Interviewer: The target is lactoferrin binding protein from Campylobacter: MKKSLLFVALCAFAGQLAAAEMPAACEEYKKVSYDFIDSMAKQAQAQGKKDFDVAATKKEFEADYASIKKMSKEEQESTCNQGIAEVKELENMLKMMGSIK

The starting binder is an antibody Fv: VH: EVQLVESGGGVVQPGRSLRLSCAASGFPFFFATMHWVRQAPGKGLEWVAVIIFNESLKYYADSVKGRFTISRDNSKSTLYLQMNNLRAEDTAVYYCARGLYYDSDDDDDDYEAIAYWGQGTLVTVSS VL: QSVLTQPPSVSAAPGQKVTISCSGSSSLIGSNSLSWYQQLPGTAPKLLIYDVSKRPSGIPDRFSGSKSGTSATLGITGLQTGDEADYYCGTPDSSLNRYVFGGGTKLTVL

Predicted structure:
């Protein structure tokens, strides 16, 4: 029986086991993205708009986010850092327009 | 790096419909502000439509409002333009383009520039 | 009809300097930032200048931009035959419900 943890440990570098999850930048990207989506939903409700579906929007984000999981770890980190910057700039622009708080 | 590849152009008769696609890669598509811009032969650039974030924030030029629909599929990183009731004046090269928001150095508001452009797809509306 | 006005054409010899103007309302140019786009013959437009005067990576410093009042200016020094192109100014409308391009300026290098 060659199902030992030693075989898995030899193939699973400590970094690979820790990297089974996305880089820290990608966890932040997901967090700021969810916070932004929630912010948009609150603003839509305050304006009486009925067409903003938070659950569907988060599902769409998760589909896009899943494509990042297919990238190399270096590409994931670069892409997620770029995504964080873009969410922040978009949020700032929308706040100045009065579209969100 | 950033790539935008349009497809779906062709020759169609007036009153018909056509759907353009734009395959995007090399950037996080979900939050990208995406535009369609067209250029009639020998003419200047004409902005057509934008989708900011999602289906709730879509805007159109008056010349296409009610006939064209911009949409996106984030799971495929693809932008669409559905063009209904086409007219001769819709004949143009259609560019898929990505807007970026920049923080201004001066105390001004953040601004959008149309930073990346596809190579375009030709739509010809002719009898 | 574009709400951003550009001269239809400008020309200059290789090595010289040319400027291209873009004029509009105070609510459009005076209050908003502005970008310039270059379209070489038979190609897609590309971003040349953003936020009035900033150059994207890869754009040489002989391209410059400025704004004064309701007019923006693209400057090109050390003209090369490869600079022959159409040049467009562009800005978001202050409402951000649309994006607006100037009518375009054809640069001819003699």
């Amino acid at each position: 029986m060659k199902k030992s943890l030693l075989f898995v440990a030899l193939c699973a570098f400590a970094g690979q086991l820790a990297a089974a999850e996305m880089p820290a930048a990608c966890e932040e990207y997901k967090k700021v993205s969810y916070d932004f989506i929630d912010s948009m939903a609150k603003q839509a409700q305050a304006q009486g708009k009925k067409d903003f579906d938070v659950a569907a929007t988060k599902k769409e984000f998760e589909a896009d986010y899943a494509s990042i999981k297919k990238m190399s770890k270096e590409e994931q980190e670069s892409t997620c850092n770029q995504g964080i910057a873009e969410v922040k700039e978009l949020e700032n622009m929308l706040k100045m327009m009065g579209s969100i708080k | 790096e950033v790539q935008l590849v349009e497809s779906g152009g062709g020759v169609v008769q007036p009153g018909r419909s056509l759907r353009l696609s734009c395959a995007a890669s090399g950037f996080p598509f979900f939050f990208a502000t995406m535009h369609w811009v067209r250029q009639a032969p020998g003419k200047g650039l004409e902005w057509v439509a934008v989708i900011i974030f999602n289906e709730s924030l879509k805007y159109y030029a008056d010349s296409v409002k009610g006939r064209f629909t911009i949409s996106r599929d984030n799971s495929k990183s693809t932008l669409y333009l559905q063009m209904n009731n086409l007219r001769a004046e819709d004949t143009a090269v259609y560019y898929c383009a990505r807007g970026l928001y920049y923080d201004s150095d001066d105390d001004d508001d953040d601004y959008e520039a149309i930073a990346y452009w596809g190579q375009g797809t030709l739509v010809t509306v002719s009898s | 009809q574009s709400v951003l006005t550009q001269p239809p054409s400008v020309s200059a010899a290789p090595g010289q300097k040319v400027t291209i103007s873009c004029s509009g309302s105070s609510s459009l140019i005076g209050s908003n930032s502005l970008s310039w786009y270059q379209q070489l013959p038979g190609t897609a437009p590309k971003l040349l200048i953003y936020d009035v005067s900033k150059r994207p990576s890869g754009i040489p410093d002989r391209f410059s931009g400025s704004k004064s009042g309701t007019s923006a200016t693209l400057g090109i020094t050390g003209l090369q035959t490869g600079d022959e192109a159409d040049y467009y100014c562009g800005t978001p409308d202050s409402s951000l419900n649309r994006y607006v391009f100037g009518g375009g300026t054809k640069l001819t290098v003699l």

Where do they meet?

Designer: On a largely helical surface. Every structure and outcome here comes from computation, with no measurement behind it. Antibody residues carry H: or L: for the heavy or light chain, numbered sequentially along each, and target residues have no prefix.

In CDR-H1, H:Phe30 and H:Phe31 lie against a mostly hydrophobic patch that includes Tyr29, Phe36, Ile37 and Phe61. H:Phe53 of CDR-H2 touches Phe36 and Met40. CDR-H3 faces the helix bearing Glu86, Glu89, Leu90 and Met93.

Interviewer: The first design pairs H:p.Phe31Trp in CDR-H1 with H:p.Tyr111Phe in CDR-H3. What happens?

Designer: The pair is predicted to improve binding, so this becomes the parent, the design on which further substitutions are made. H:Trp31 keeps Tyr29, Ser33, Phe36 and Val87, trades Phe61 for Ile37, Met40 and Leu90, and hydrogen-bonds to Ser33. The larger indole, with its NH donor, plausibly suits a greasy pocket containing a hydroxyl. Position 111 has no lasting contact before or after, but the two effects cannot be separated.

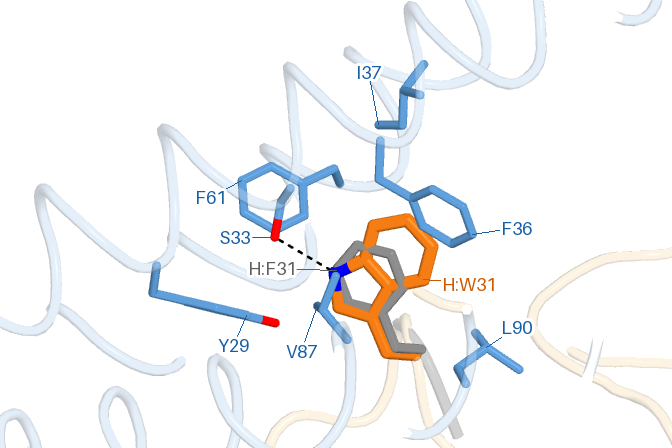
H:p.Phe31Trp is shown with the old side chain gray, the new one orange, and target residues including Tyr29, Ser33, Phe36 and Leu90 blue. In every panel, a dashed line is a polar contact in that particular model; a bond that most other predictions lack is treated as absent in the text.

Interviewer: What about H:p.Phe27Glu, also in CDR-H1?

Designer: The modelled interface deteriorates, and the parent stays. The phenylalanine only grazes Thr79, whereas the glutamate rests against Gln82. The antibody also shifts, with H:Phe111 replacing H:Tyr101 against Met93. That rearrangement may matter, since the local contacts do not explain the loss.

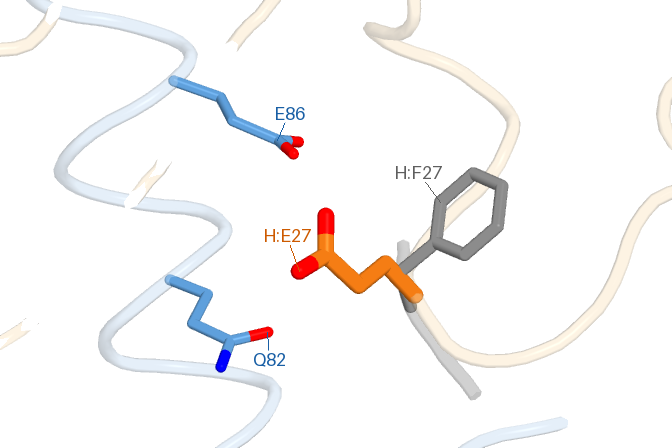
H:p.Phe27Glu appears with target Gln82 and Glu86.

Interviewer: And H:p.Arg98Leu, at the base of CDR-H3?

Designer: It is predicted to impair binding severely and is dropped. H:Arg98 forms a salt bridge with Glu86, which leucine cannot supply. The variant has no reliable placement on the target, so I can only infer that the arginine helps to seat the loop against this acidic helix.

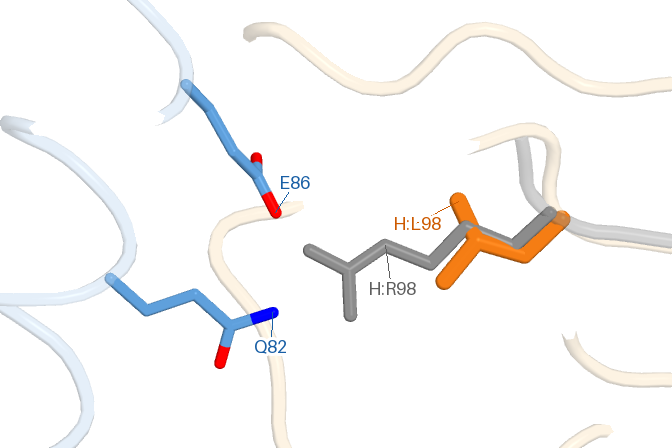
Target Gln82 and Glu86 are drawn beside H:p.Arg98Leu.

Interviewer: How does H:p.Phe30Lys in CDR-H1 fare?

Designer: The modelled interface deteriorates sharply, leaving the parent in place. The phenylalanine lies against Ile37, Glu60, Phe61 and Asp64, with a backbone hydrogen bond to Asp64. Those acids might seem to invite lysine, yet no trustworthy binding arrangement emerges. Nonpolar packing probably matters more here than complementary charge.

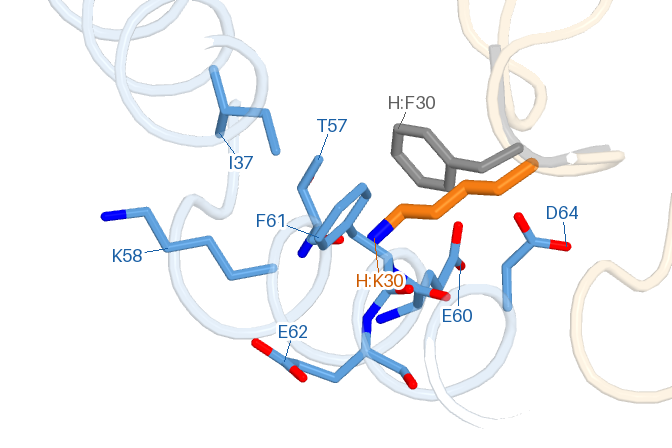
H:p.Phe30Lys is laid onto the earlier design's pose, with target residues including Ile37, Glu60, Phe61 and Asp64.

Interviewer: What follows from H:p.Phe53Met in CDR-H2?

Designer: Predicted binding is greatly impaired, so phenylalanine stays. Its ring touches Met40 in the parent, while the variant's position is too uncertain for contacts to be read. Methionine is hydrophobic too, which suggests that the ring's shape or rigidity counts.

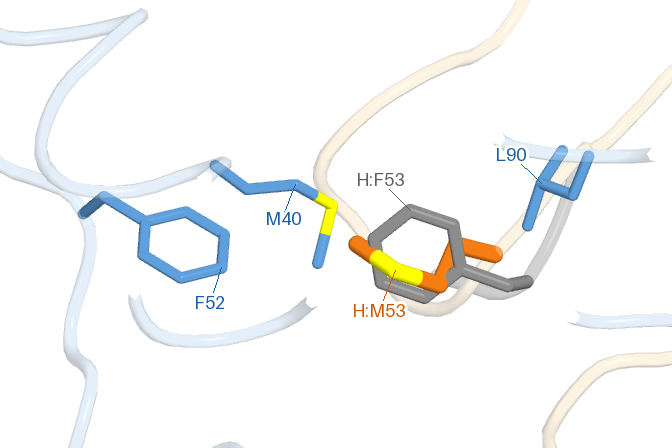
H:p.Phe53Met is shown with the target's Met40, Phe52 and Leu90.

Interviewer: What does H:p.Asp103Glu do in CDR-H3?

Designer: The modelled interface is about as good as before, and the substitution is not adopted. Aspartate makes a backbone hydrogen bond to Glu89 while holding a like charge near it. Glutamate loses that bond and keeps the charge, and H:Leu100 settles against Glu86. These small changes may cancel.

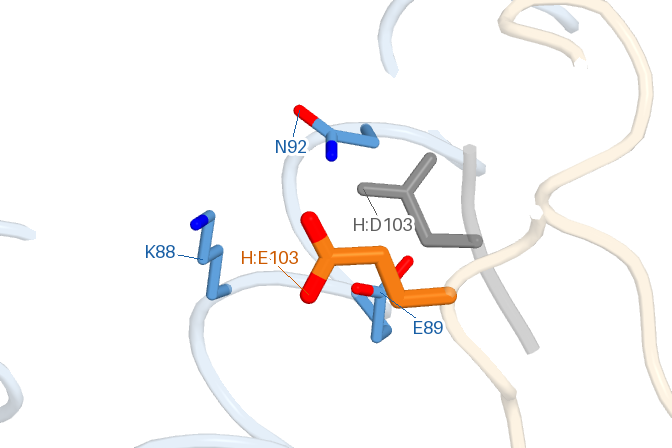
H:p.Asp103Glu appears alongside target Lys88, Glu89 and Asn92.

Interviewer: And H:p.Leu100Phe, in the same loop?

Designer: This is predicted to improve binding and gives the new parent. Leucine merely brushes Glu86, but phenylalanine spreads across Ala85, Glu86 and Glu89. A broad ring can presumably cover the alanine and the glutamates' nonpolar stems. Hydrogen bonds also appear from the H:Thr33 backbone to Glu86 and from H:Arg98 to Gln82, and H:Asp103 no longer crowds Glu89, although some packing on Met93 and Leu94 goes.

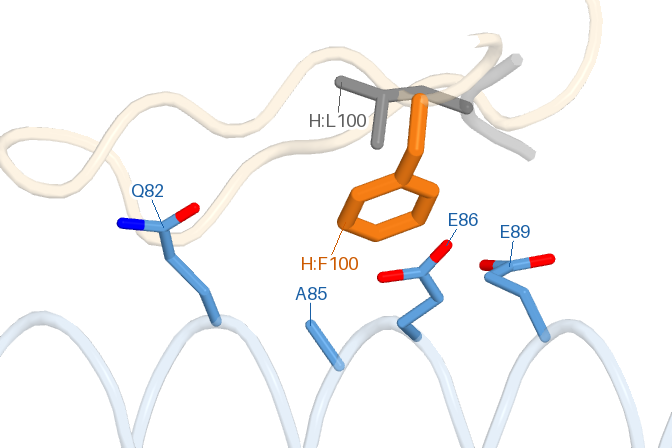
H:p.Leu100Phe is drawn with target Gln82, Ala85, Glu86 and Glu89.

Interviewer: Back in CDR-H1, what about H:p.Phe30Ile?

Designer: Predicted binding is essentially unchanged, so the parent keeps phenylalanine. Isoleucine still meets Glu60, Phe61 and Asp64. Backbone hydrogen bonds from this residue and H:Phe29 to Asp64 disappear, while H:Trp31 gains a bond to Tyr29 and exchanges Met40 for Phe61. Set beside lysine, this suggests that the position needs hydrophobic bulk but can do without a ring.

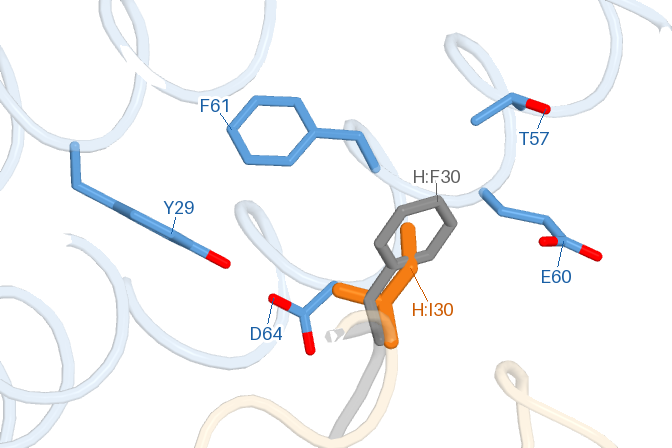
H:p.Phe30Ile is shown with target Tyr29, Thr57, Glu60, Phe61 and Asp64.

Interviewer: How does H:p.Phe100Arg in CDR-H3 compare?

Designer: It is predicted to impair binding and is set aside. Arginine hydrogen-bonds to the Ala85 backbone and touches Glu89, but gives up the ring's packing on Ala85 and Glu86. No salt bridge appears despite the neighbouring acids, so the charge seems a poor exchange for that coverage.

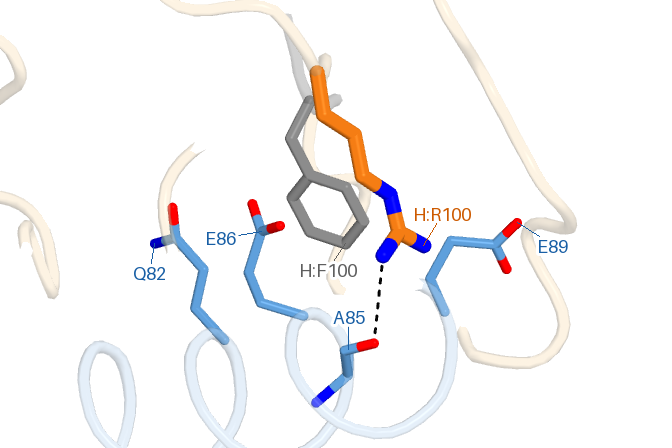
Target Gln82, Ala85, Glu86 and Glu89 accompany H:p.Phe100Arg.

Interviewer: And H:p.Phe100Val?

Designer: With valine the modelled interface deteriorates, so phenylalanine remains. The short side chain hardly reaches Glu86 and loses Ala85 and Glu89. The hydrogen bonds from H:Thr33 and H:Arg98 go too, and new packing by H:Pro28 and H:Tyr101 apparently cannot compensate. Hydrophobicity without reach seems insufficient.

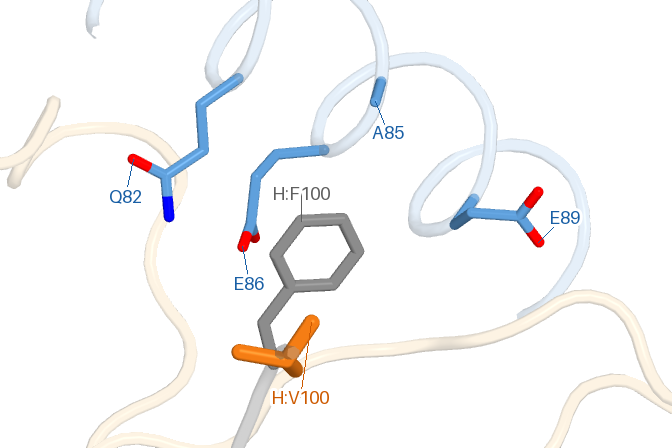
H:p.Phe100Val appears with target Gln82, Ala85, Glu86 and Glu89.

Interviewer: What about H:p.Phe100Pro?

Designer: Proline is predicted to impair binding heavily and is not kept. It retains Glu86 but leaves Ala85 and Glu89. That alone does not explain why it falls further than valine. Its constrained backbone and missing amide hydrogen may disturb the loop.

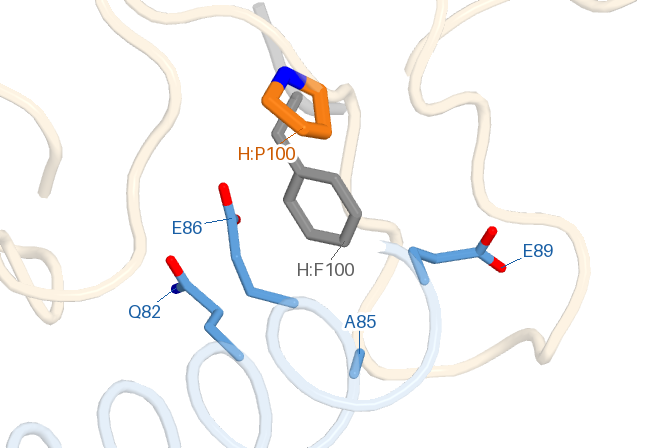
H:p.Phe100Pro is viewed with target Gln82, Ala85, Glu86 and Glu89.

Interviewer: Turning to CDR-H2, what does H:p.Ile52Gly do?

Designer: The modelled interface deteriorates greatly, and the parent stands. Isoleucine rests on Met93, whereas glycine makes no persistent contact. CDR-H1 picks up hydrogen bonds to Gln82 and Tyr29, but losing a hydrophobic contact, and perhaps loosening CDR-H2, appears to cost much more.

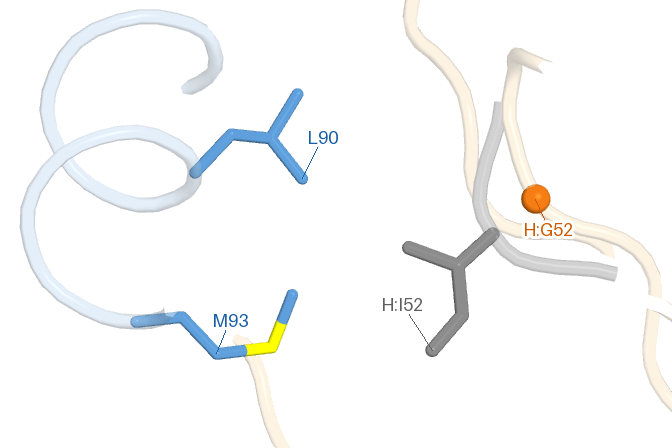
H:p.Ile52Gly is shown with target Leu90 and Met93.

Interviewer: And H:p.Tyr102Gly in CDR-H3?

Designer: Binding is predicted to be much impaired, so tyrosine is retained. It lies along Asn81, Gln82 and Ala85, while glycine only skims Glu89. The H:Thr33 backbone bond to Glu86 is also lost. The tyrosine likely both covers the helix and helps the loop hold its shape.

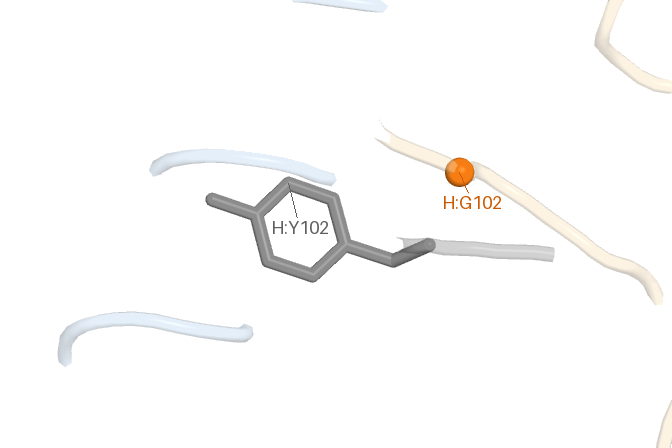
H:p.Tyr102Gly is shown with the old binder laid onto the new pose and no target residue close enough to draw.

Interviewer: What happens when H:p.Trp31Phe in CDR-H1 is combined with H:p.Ile52Leu in CDR-H2?

Designer: Together they are predicted to impair binding, and neither carries forward. H:Phe31 gains Phe61 but loses Ile37, Met40 and the hydrogen bond to Ser33. H:Leu52, branched differently from isoleucine, fails to hold Met93. Either substitution could be responsible, or both.

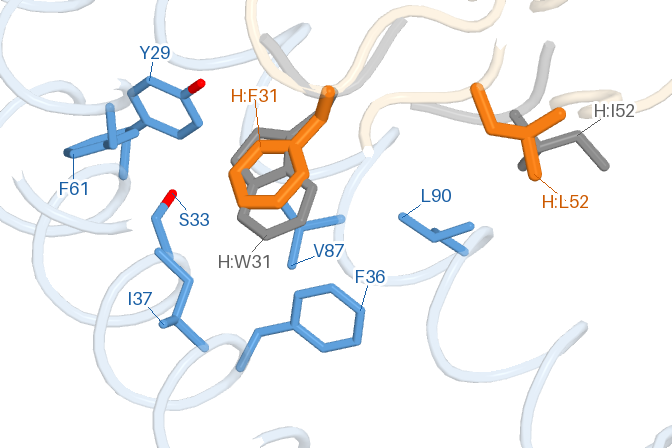
The design with H:p.Trp31Phe and H:p.Ile52Leu is shown with target residues including Ser33, Phe36, Ile37 and Phe61.

Interviewer: How about H:p.Asp109Tyr in CDR-H3?

Designer: The modelled interface improves, making this the parent. Aspartate sits against Glu89, putting negative charges together. Tyrosine instead hydrogen-bonds to Glu89 and lies against both it and Ala85, while H:Phe100 trades Glu89 for Gln82. Relief of repulsion and the added contacts probably both contribute.

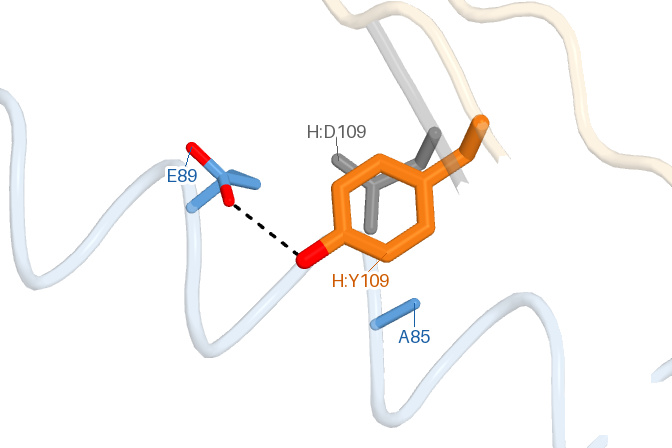
H:p.Asp109Tyr is drawn beside target Ala85 and Glu89.

Interviewer: And H:p.Ile52Ser in CDR-H2 together with H:p.Phe100Pro in CDR-H3?

Designer: That design is predicted to impair binding drastically and is discarded. Serine loses Met93, and proline scarcely meets Glu86 where phenylalanine covers Gln82, Ala85 and Glu86. The antibody moves, and H:Tyr109 loses its hydrogen bond. Proline alone is damaging in an earlier parent, so serine's share is unknown.

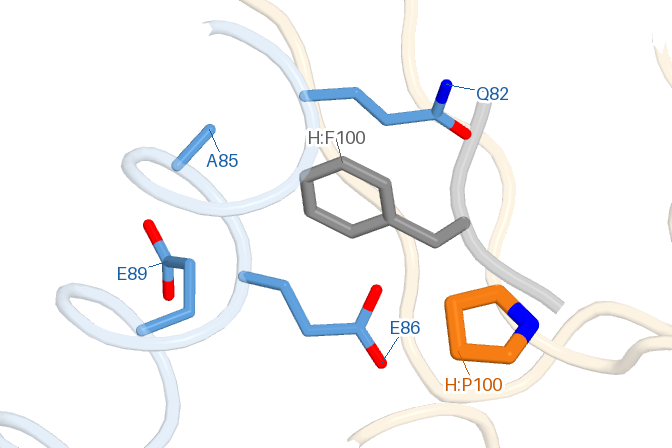
The H:p.Phe100Pro substitution of this pair appears with target Gln82, Ala85, Glu86 and Glu89.

Interviewer: What does H:p.Phe27Glu in CDR-H1 do on the current parent?

Designer: Here it is predicted to improve binding, and it carries forward. Glancing contacts with Thr79 and Gln82 give way to a hydrogen bond to Gln82, and H:Pro28 gains Ile68. In the earlier design, the same substitution shifts the antibody and makes no such bond. The parent now has H:Phe100 and H:Tyr109, which may steady it so that glutamate can meet the Gln82 amide.

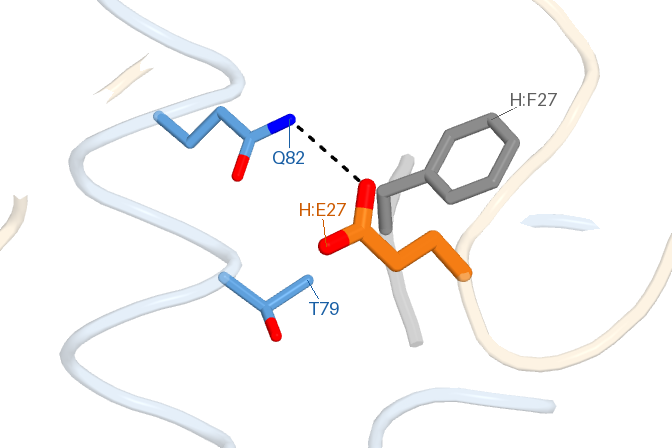
H:p.Phe27Glu is shown with target Thr79 and Gln82.

Interviewer: And next door, H:p.Pro28Glu?

Designer: The modelled interface deteriorates steeply, so proline stays. Its ring nestles against Ile68 and Thr79. Glutamate loses both and brings a negative charge near Asp64, and the H:Phe30 backbone bond to Asp64 disappears. Repulsion, lost packing and a looser loop are all plausible causes.

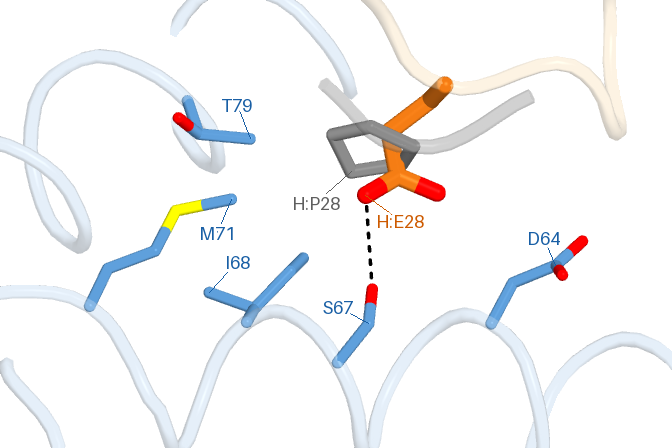
H:p.Pro28Glu appears with target Asp64, Ser67, Ile68, Met71 and Thr79.

Interviewer: Which design comes out best overall?

Designer: The one carrying H:p.Phe27Glu, H:p.Phe31Trp, H:p.Leu100Phe, H:p.Asp109Tyr and H:p.Tyr111Phe. Its predicted binding is far better than the starting design's, and its interface is modelled with confidence. Its sequence is: VH: EVQLVESGGGVVQPGRSLRLSCAASGEPFFWATMHWVRQAPGKGLEWVAVIIFNESLKYYADSVKGRFTISRDNSKSTLYLQMNNLRAEDTAVYYCARGFYYDSDDDDYDFEAIAYWGQGTLVTVSS VL: QSVLTQPPSVSAAPGQKVTISCSGSSSLIGSNSLSWYQQLPGTAPKLLIYDVSKRPSGIPDRFSGSKSGTSATLGITGLQTGDEADYYCGTPDSSLNRYVFGGGTKLTVL

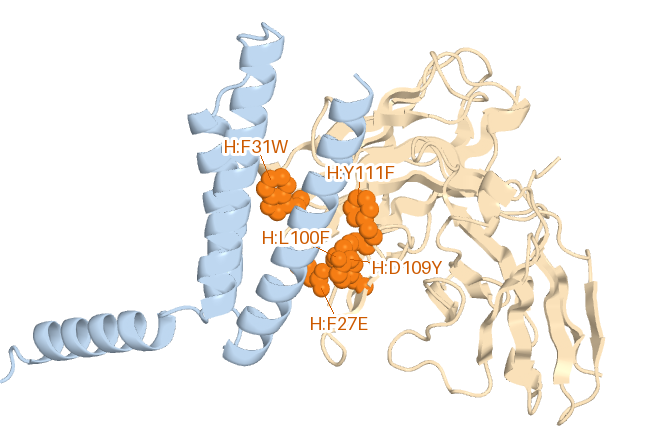
The whole final complex is shown with the target pale blue, the binder pale orange and the side chains that differ from the start as orange spheres.

Interviewer: What does this target want from a binder?

Designer: The predictions favor broad hydrophobic coverage with well-placed hydrogen bonds, here all from the heavy chain. In CDR-H1, that means H:Pro28 against Ile68 and Thr79, phenylalanine or isoleucine at position 30, and H:Trp31 in the pocket around Ser33, although the tryptophan's effect is never isolated. H:Glu27 helps only in the later parent, where it bonds to Gln82. In CDR-H2, they favor H:Ile52 on Met93 and the H:Phe53 ring by Met40.

Along the acidic helix, the preference is for aromatics: H:Phe100, H:Tyr102 and H:Tyr109. H:Phe111 ends up against Glu89, Leu90 and Met93, with its own contribution unknown. H:Arg98 looks worth keeping, even though its early salt bridge is not among the final contacts.

The predictions disfavor acids at heavy-chain positions 28 and 109, close to Asp64 and Glu89. Yet nearby target acids do not justify replacing H:Phe30 or H:Phe100 with a positive charge. They also argue against glycine at heavy-chain positions 52 and 102, and against valine or proline at 100, where a broad ring fares best.